Q: An arginine on one strand of the target pairs with two acidic side chains of the binder. What are these proteins?

A: The target is a PUA domain-containing protein from a Nitrososphaeria archaeon, and the binder is a nanobody. All structures and outcomes here are model predictions, untested by experiment.

Q: These are the sequences, each numbered sequentially rather than by an antibody scheme.

Target: MAKTELLDIVRMVADYQFGNNVGPRMFPEDTVIEVSKKTGRPRYILLYGRLLATLRSSDGMLALTIDGGERLAEIIEWPRFRVVVHDACLDKVLKMKIVRVDWIKEVDRLLHPNEEVLVCTSDKRLIGVGKTQVSGQTILSSKRGTAVKVRDLKEEY

Starting binder: QVQLVESGGGLVQAGGSLRLSCAASGFTISDYNNHWYRQAPGKEREWVAAIILIQDSIHYADSVKGRFTISRDNAKNTVYLQMNSLKPEDTAVYYCNVDKSYGGRSGDDYWGQGTQVTVSS

Predicted complex (target, then binder):
Amino acid sequence: MAKTELLDIVRMVADYQFGNNVGPRMFPEDTVIEVSKKTGRPRYILLYGRLLATLRSSDGMLALTIDGGERLAEIIEWPRFRVVVHDACLDKVLKMKIVRVDWIKEVDRLLHPNEEVLVCTSDKRLIGVGKTQVSGQTILSSKRGTAVKVRDLKEEY
Amino acid sequence: QVQLVESGGGLVQAGGSLRLSCAASGFTISDYNNHWYRQAPGKEREWVAAIILIQDSIHYADSVKGRFTISRDNAKNTVYLQMNSLKPEDTAVYYCNVDKSYGGRSGDDYWGQGTQVTVSS
């Protein structure tokens, strides 16, 4: 598959997953898409020597790194794709690598289960990336349970 | 405790070569992605080259591809940048950098203090 075709595909996935015109902004012309040596399929999406995302084998969607999450955060409007953790709960998030519903101060109510999500502090700093377990509406209406499984998390913030 | 120290910079004529070294202490460089960046006076810092932990893949900026080679010596805990066919536009302070932005680990960016490379015409 030609280099230009792979970039177009990855941009289209980002558009679908995160919103119109996210793809070209997140993955400019200098983007490198690296094939997995194990599977021979496109896997790693890099920009300027930094990994931004991977293509998940299970559904072909993007899983973000911290660098990818920071880049996405510059593109999409607050609070889209975000969960804001109470400051008092940040140490628990760091320790347990989850976000419980009752630790959440603010959330994008449009989130679906199993979506990529940015975990943020109250002053809008990104501290982690992960995957929702329940919808944004469920987070707003529930008092208990795991809301996010964190995949990557800054050690200090 | 974490420290990166660049060396090997200097003044060189256009067409010449230099080898930069980045010695790490307080951590093992092979556990991190390794980068070189550069910054010319009055310009933004730009990425030059990387060794990425994923598949041990090596990447270069288009402006240096074919002229520069990044390498790593794990026994010496050191990253190198071999710079050949140098041009005046390569004049900059060169910085090494490491991060842990893959594999479910939190990424910390650590930077060296830089080494000056000056290429005269």

How do they meet?

A: The binder's CDR3 residues Asp99 and Asp109 form salt bridges with that arginine, target Arg50, while CDR2 lies against target Glu34 to Lys37, Tyr44 and Leu46. Each step edits the reference, the best binder so far.

Q: Does S57Q/S106G make a better or a worse binder?

A: A far worse one, by prediction. In the reference, CDR2's Ser57 hydrogen-bonds to target Glu34 and CDR3's Ser106 rests against target Lys154. The variant has no reliable pose, so neither edit can be singled out.

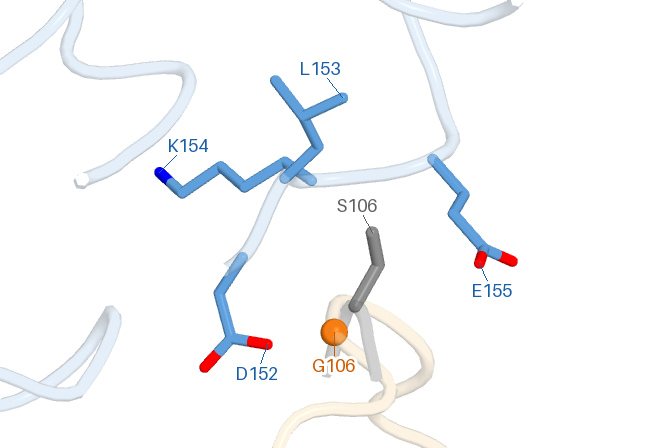
S106G near target Asp152 to Glu155, with the old side chain gray, the new orange and target residues blue. Each close-up shows one of several predicted models, with close polar atoms joined by dashes; a bond that most other predictions lack is treated as absent in the text.

Q: What happens to binding with S57R/H59N?

A: Predicted binding deteriorates sharply. Arginine might seem a natural partner for target Glu34, but it is much longer than serine. His59 only grazes target Val32, Glu34 and Leu46, and no dependable pose shows where either replacement goes.

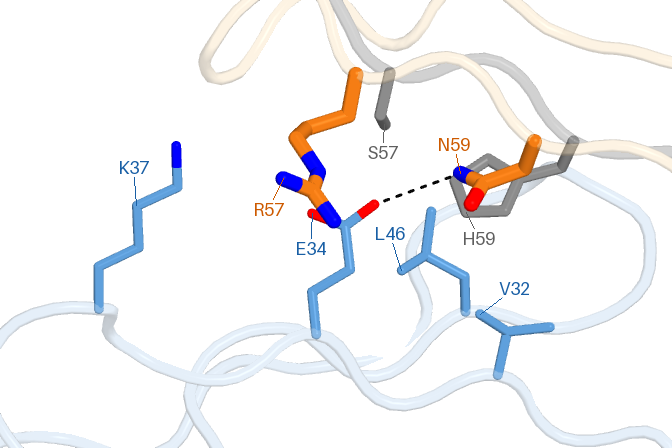
S57R/H59N beside target Val32, Glu34, Lys37 and Leu46.

Q: Would R105P/S106D hold the target more firmly?

A: No, much less firmly in the model, which cannot place the variant confidently. Binder Arg105 has no stable contact to lose, but proline may constrain CDR3, and aspartate brings negative charge near target Asp152 and Glu155.

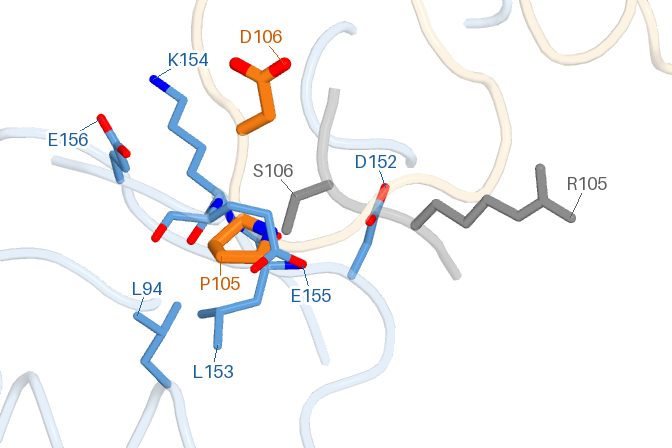
R105P/S106D, overlaid on the reference pose, near target Leu94 and Asp152 to Glu156.

Q: Does N97E/G104Y compromise recognition?

A: No, predicted recognition stays about the same. In CDR3, Glu97 forms a salt bridge with target Arg50, which asparagine only brushes, and Tyr104 skims target Lys97 and Glu155. An added salt bridge need not bring a net gain.

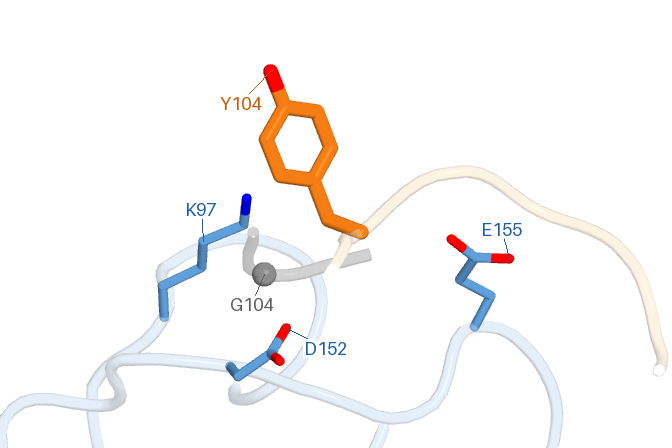
G104Y near target Lys97, Asp152 and Glu155, with the reference overlaid on the new pose.

Q: How does A50Q/S101G affect binding strength?

A: Computed strength falls steeply, leaving no trustworthy pose. CDR2's Ala50 sits just against target Gly49, where glutamine may not fit. Glycine could also loosen CDR3 where Ser101 lightly meets target Thr65, Asp67 and Asp152.

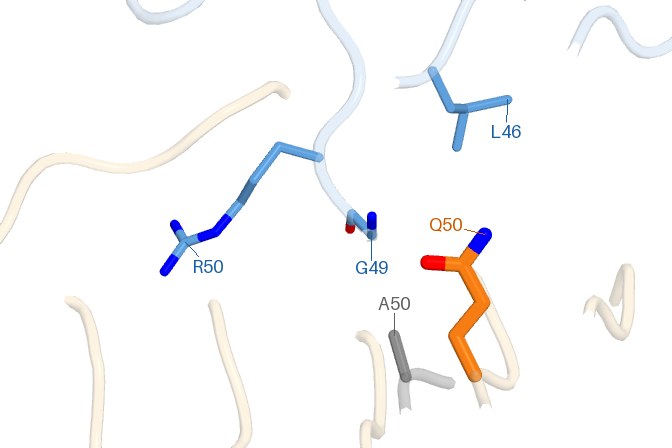
A50Q beside target Leu46, Gly49 and Arg50.

Q: Does S101R/D109E improve recognition?

A: Yes, predicted recognition improves. Arg101 replaces serine's faint contacts with a salt bridge to target Asp67, despite approaching the positive target Arg50. Glu109 keeps the bridge to Arg50. The new charge pair is a plausible cause, though the edits come together. Both enter the reference.

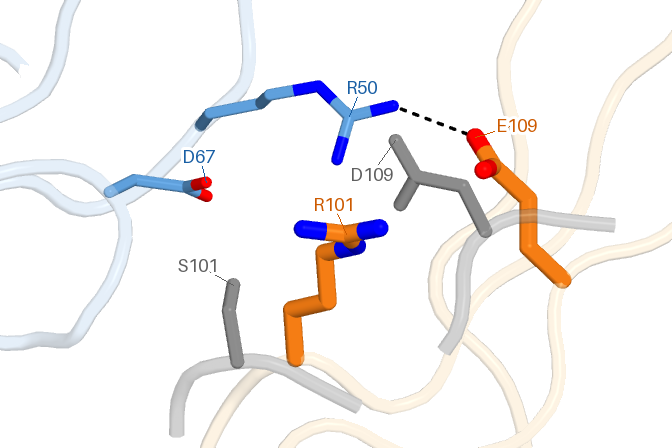
S101R/D109E with target Arg50 and Asp67.

Q: Is the binder better or worse with A50S/S106I?

A: Worse, the model suggests. Ser50 grazes target Gly49 just as alanine does. In this reference, Ser106 makes a backbone hydrogen bond with target Leu153 and lies against Lys154. Isoleucine merely packs against Leu153, so the lost bond may matter.

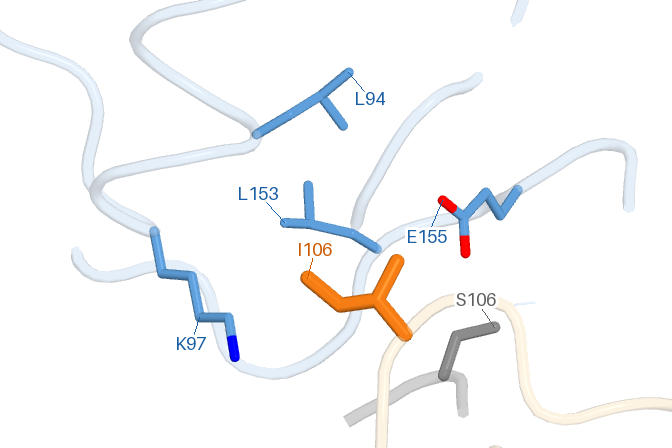
S106I near target Leu94, Lys97, Leu153 and Glu155, with the reference overlaid on the new pose.

Q: What becomes of binding with I52T/Y102D?

A: It is expected to stay level. CDR2's Thr52 keeps isoleucine's contact with target Gly49 but not Leu46, and Asp102 gives up tyrosine's packing against target Leu51. Binder His59 settles against target Glu34, perhaps compensating. The reference stands.

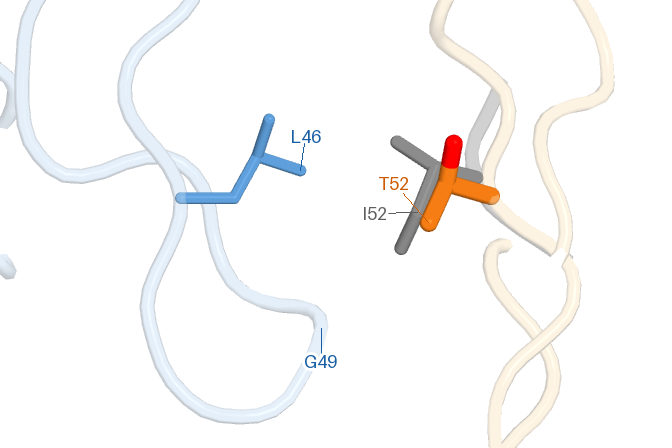
I52T beside target Leu46 and Gly49.

Q: Would S57N/R105V give a firmer hold?

A: No, the predicted hold is weaker. Asn57 touches target Glu34 without serine's hydrogen bond, Val105 makes only glancing contacts, like arginine, and binder Ser106 leaves target Lys154. New contacts from binder His59 to target Glu34 and binder Arg101 to target Glu70 apparently cannot compensate.

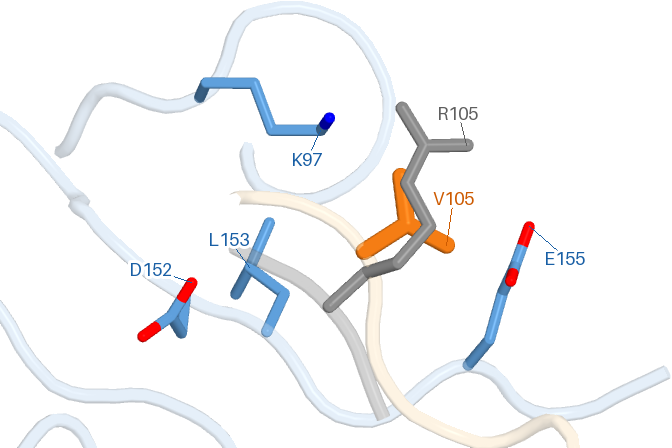
R105V near target Lys97, Asp152, Leu153 and Glu155.

Q: Is recognition compromised by A50W/G107E?

A: Yes, severely, according to the model, which finds no convincing pose. Tryptophan probably crowds target Gly49, while glutamate replaces a CDR3 glycine lying beside the negatively charged target Glu155. Either could be responsible.

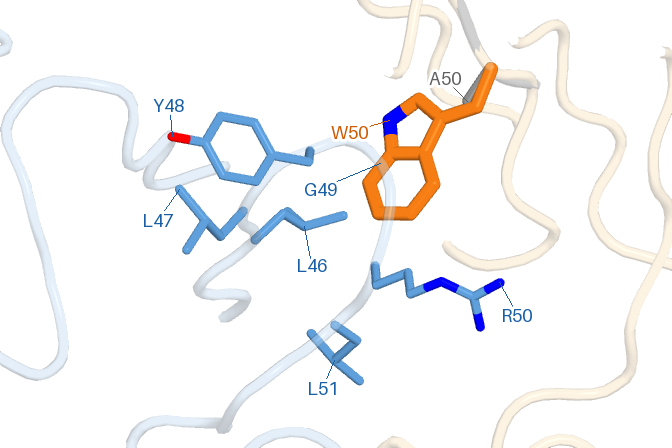
A50W, overlaid on the reference pose, with target Leu46 to Leu51.

Q: What is the impact of S57G/R101P on binding strength?

A: Predicted strength decreases. Glycine drops the hydrogen bond to target Glu34, and proline the salt bridge to target Asp67, which now has binder Asp99's like charge nearby. Binder Tyr102 and Ser106 also lose their packing and backbone bond, respectively, suggesting that CDR3 shifts.

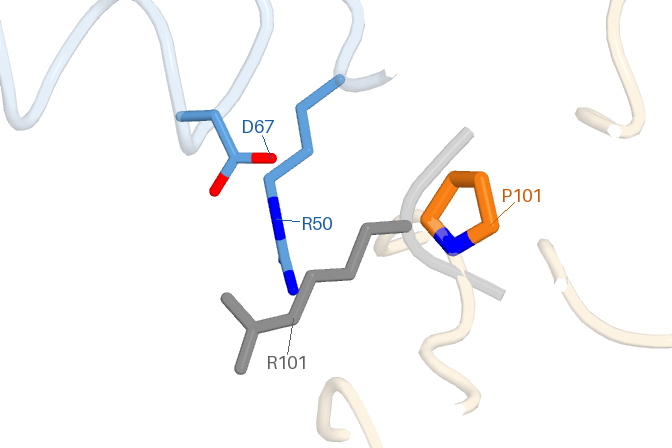
R101P with target Arg50 and Asp67.

Q: Does Q55L/Y102H bring improved recognition?

A: No, computed recognition is far worse, with no credible pose. CDR2's Gln55 hydrogen-bonds to target Glu34 and the backbone of Val35 and Lys37, and packs against Ser36, Lys37 and Tyr44. Leucine's side chain cannot hydrogen-bond. Since binder position 102 tolerates aspartate, Q55L is the likelier cause.

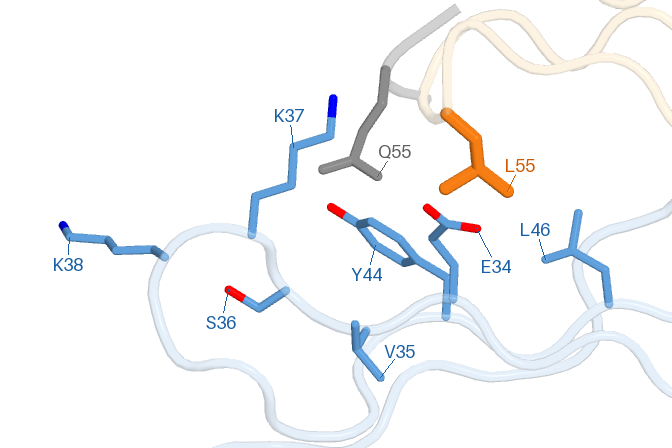
Q55L among target Glu34 to Lys38, Tyr44 and Leu46.

Q: Does G104Y/R105Q leave the binder better or worse?

A: Worse, as modelled. Tyr104 lies against target Arg151 but loses glycine's backbone bond to target Asp152. Gln105 finds no lasting partner, and binder Ser106 lets go of target Leu153 and Lys154. G104Y is tolerated alongside N97E in the starting binder, so context may matter.

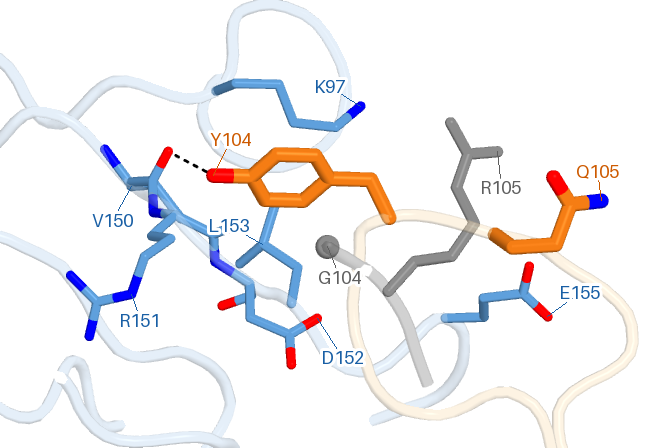
G104Y/R105Q near target Lys97, Val150 to Leu153 and Glu155.

Q: How does binding fare with S57Q/E109L?

A: Predicted binding deteriorates greatly, and the pose becomes uncertain. Leucine cannot keep the salt bridge to target Arg50, and glutamine may be too long to reproduce serine's bond to target Glu34.

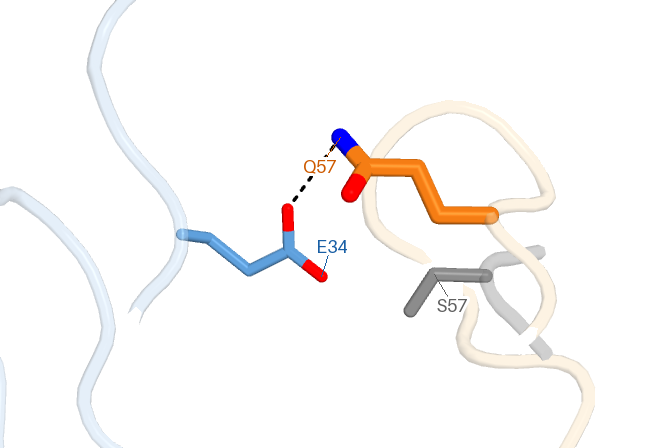
S57Q beside target Glu34.

Q: Would the binder hold on more firmly with N97M/D108P?

A: Yes, more firmly, by prediction. The contacts do not explain it: Met97 brushes target Arg50 as asparagine does, position 108 has no persistent contact either way, and binder Ser106 loses target Lys154. Proline might steady CDR3. Both edits join the reference.

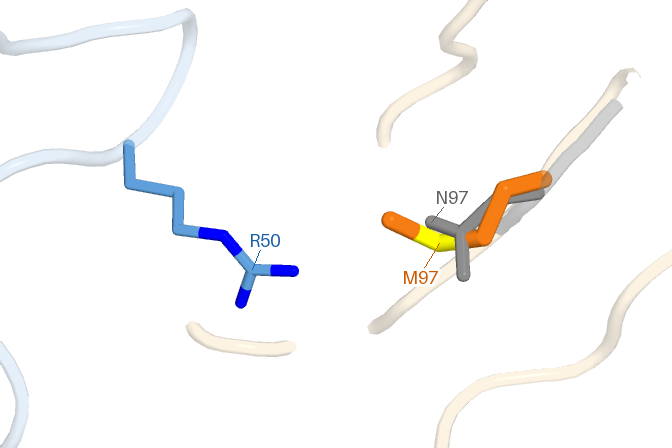
N97M beside target Arg50.

Q: Does recognition suffer with I54A/G107R?

A: Yes, heavily in the model, with no reliable pose. Alanine removes most of the CDR2 side chain that covers target Tyr44 and Leu51. Arginine could complement target Glu155, but CDR3 may need glycine's small size or flexibility there.

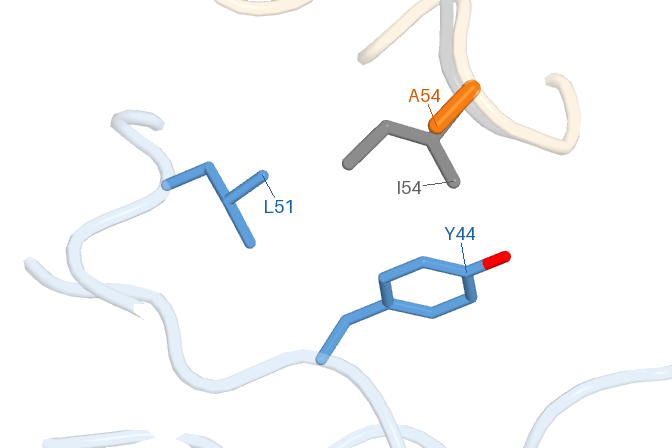
I54A, overlaid on the reference pose, with target Tyr44 and Leu51.

Q: What does I52V/I54V do to binding strength?

A: Computed strength increases. Val52 retains target Leu46 and Gly49, while Val54 retains target Tyr44 and releases Leu51. The edits add no contact, but shorter, still branched side chains may seat CDR2 more comfortably. Both are carried forward.

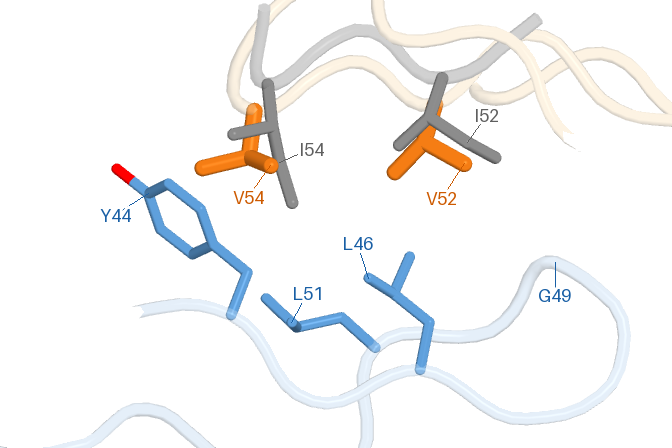
I52V/I54V against target Tyr44, Leu46, Gly49 and Leu51.

Q: Does M97N/Y102D improve recognition?

A: No, predicted recognition is essentially unchanged. Asp102 loses tyrosine's packing against target Leu51 and Thr65, while Asn97 gains a hydrogen bond to target Arg50. Binder Ala50 settles against target Gly49, and binder Ser106 gains a backbone bond to target Asp152. These may balance out, and the reference stays.

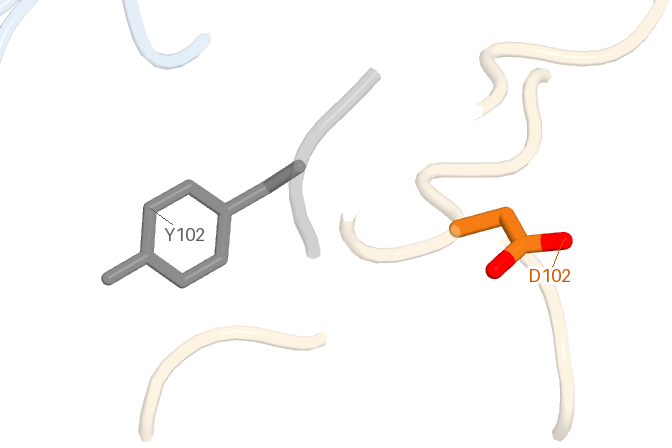
Y102D, with the reference overlaid on the new pose and no target residue close enough to draw.

Q: Which design is best overall?

A: The one carrying I52V/I54V/N97M/S101R/D108P/D109E. It is predicted to bind far better than the start, with a confidently modelled interface.

Final binder: QVQLVESGGGLVQAGGSLRLSCAASGFTISDYNNHWYRQAPGKEREWVAAIVLVQDSIHYADSVKGRFTISRDNAKNTVYLQMNSLKPEDTAVYYCMVDKRYGGRSGPEYWGQGTQVTVSS

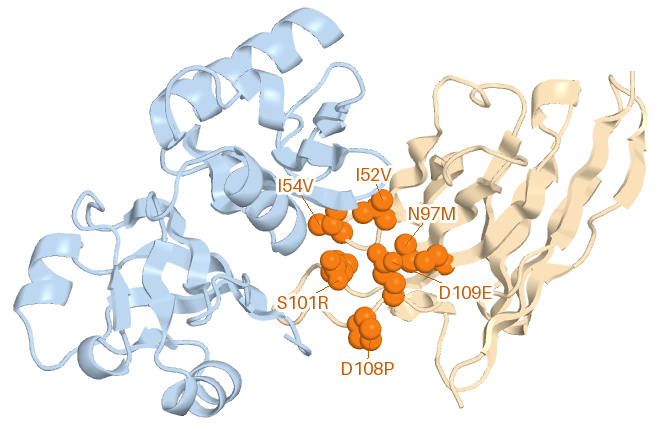
The final complex, with the target pale blue, the binder pale orange and side chains that differ from the start as orange spheres.

Q: What does this target want from a binder?

A: The predictions favor complementary charges in CDR3: acids at binder positions 99 and 109 for target Arg50, and arginine at 101 for target Asp67. They favor Gly104 and Ser106 in a loop whose backbone bonds to target Asp152, Leu153 and Glu155.

In CDR2, they favor Gln55 for the backbone of target Val35 and Lys37, Ser57 for target Glu34, and compact hydrophobic side chains at 52 and 54 for target Leu46, Gly49 and Tyr44. Binder His35 and Trp47 also cover target Gly49. Positions 97 and 102 appear more forgiving.

Because edits come in pairs, individual blame remains an inference. Still, the predictions argue against enlarging binder Ala50, trimming position 54 to alanine, removing the charge at 101 or 109, or replacing Gln55, Ser57, Arg105, Ser106 or Gly107 with the residues tried.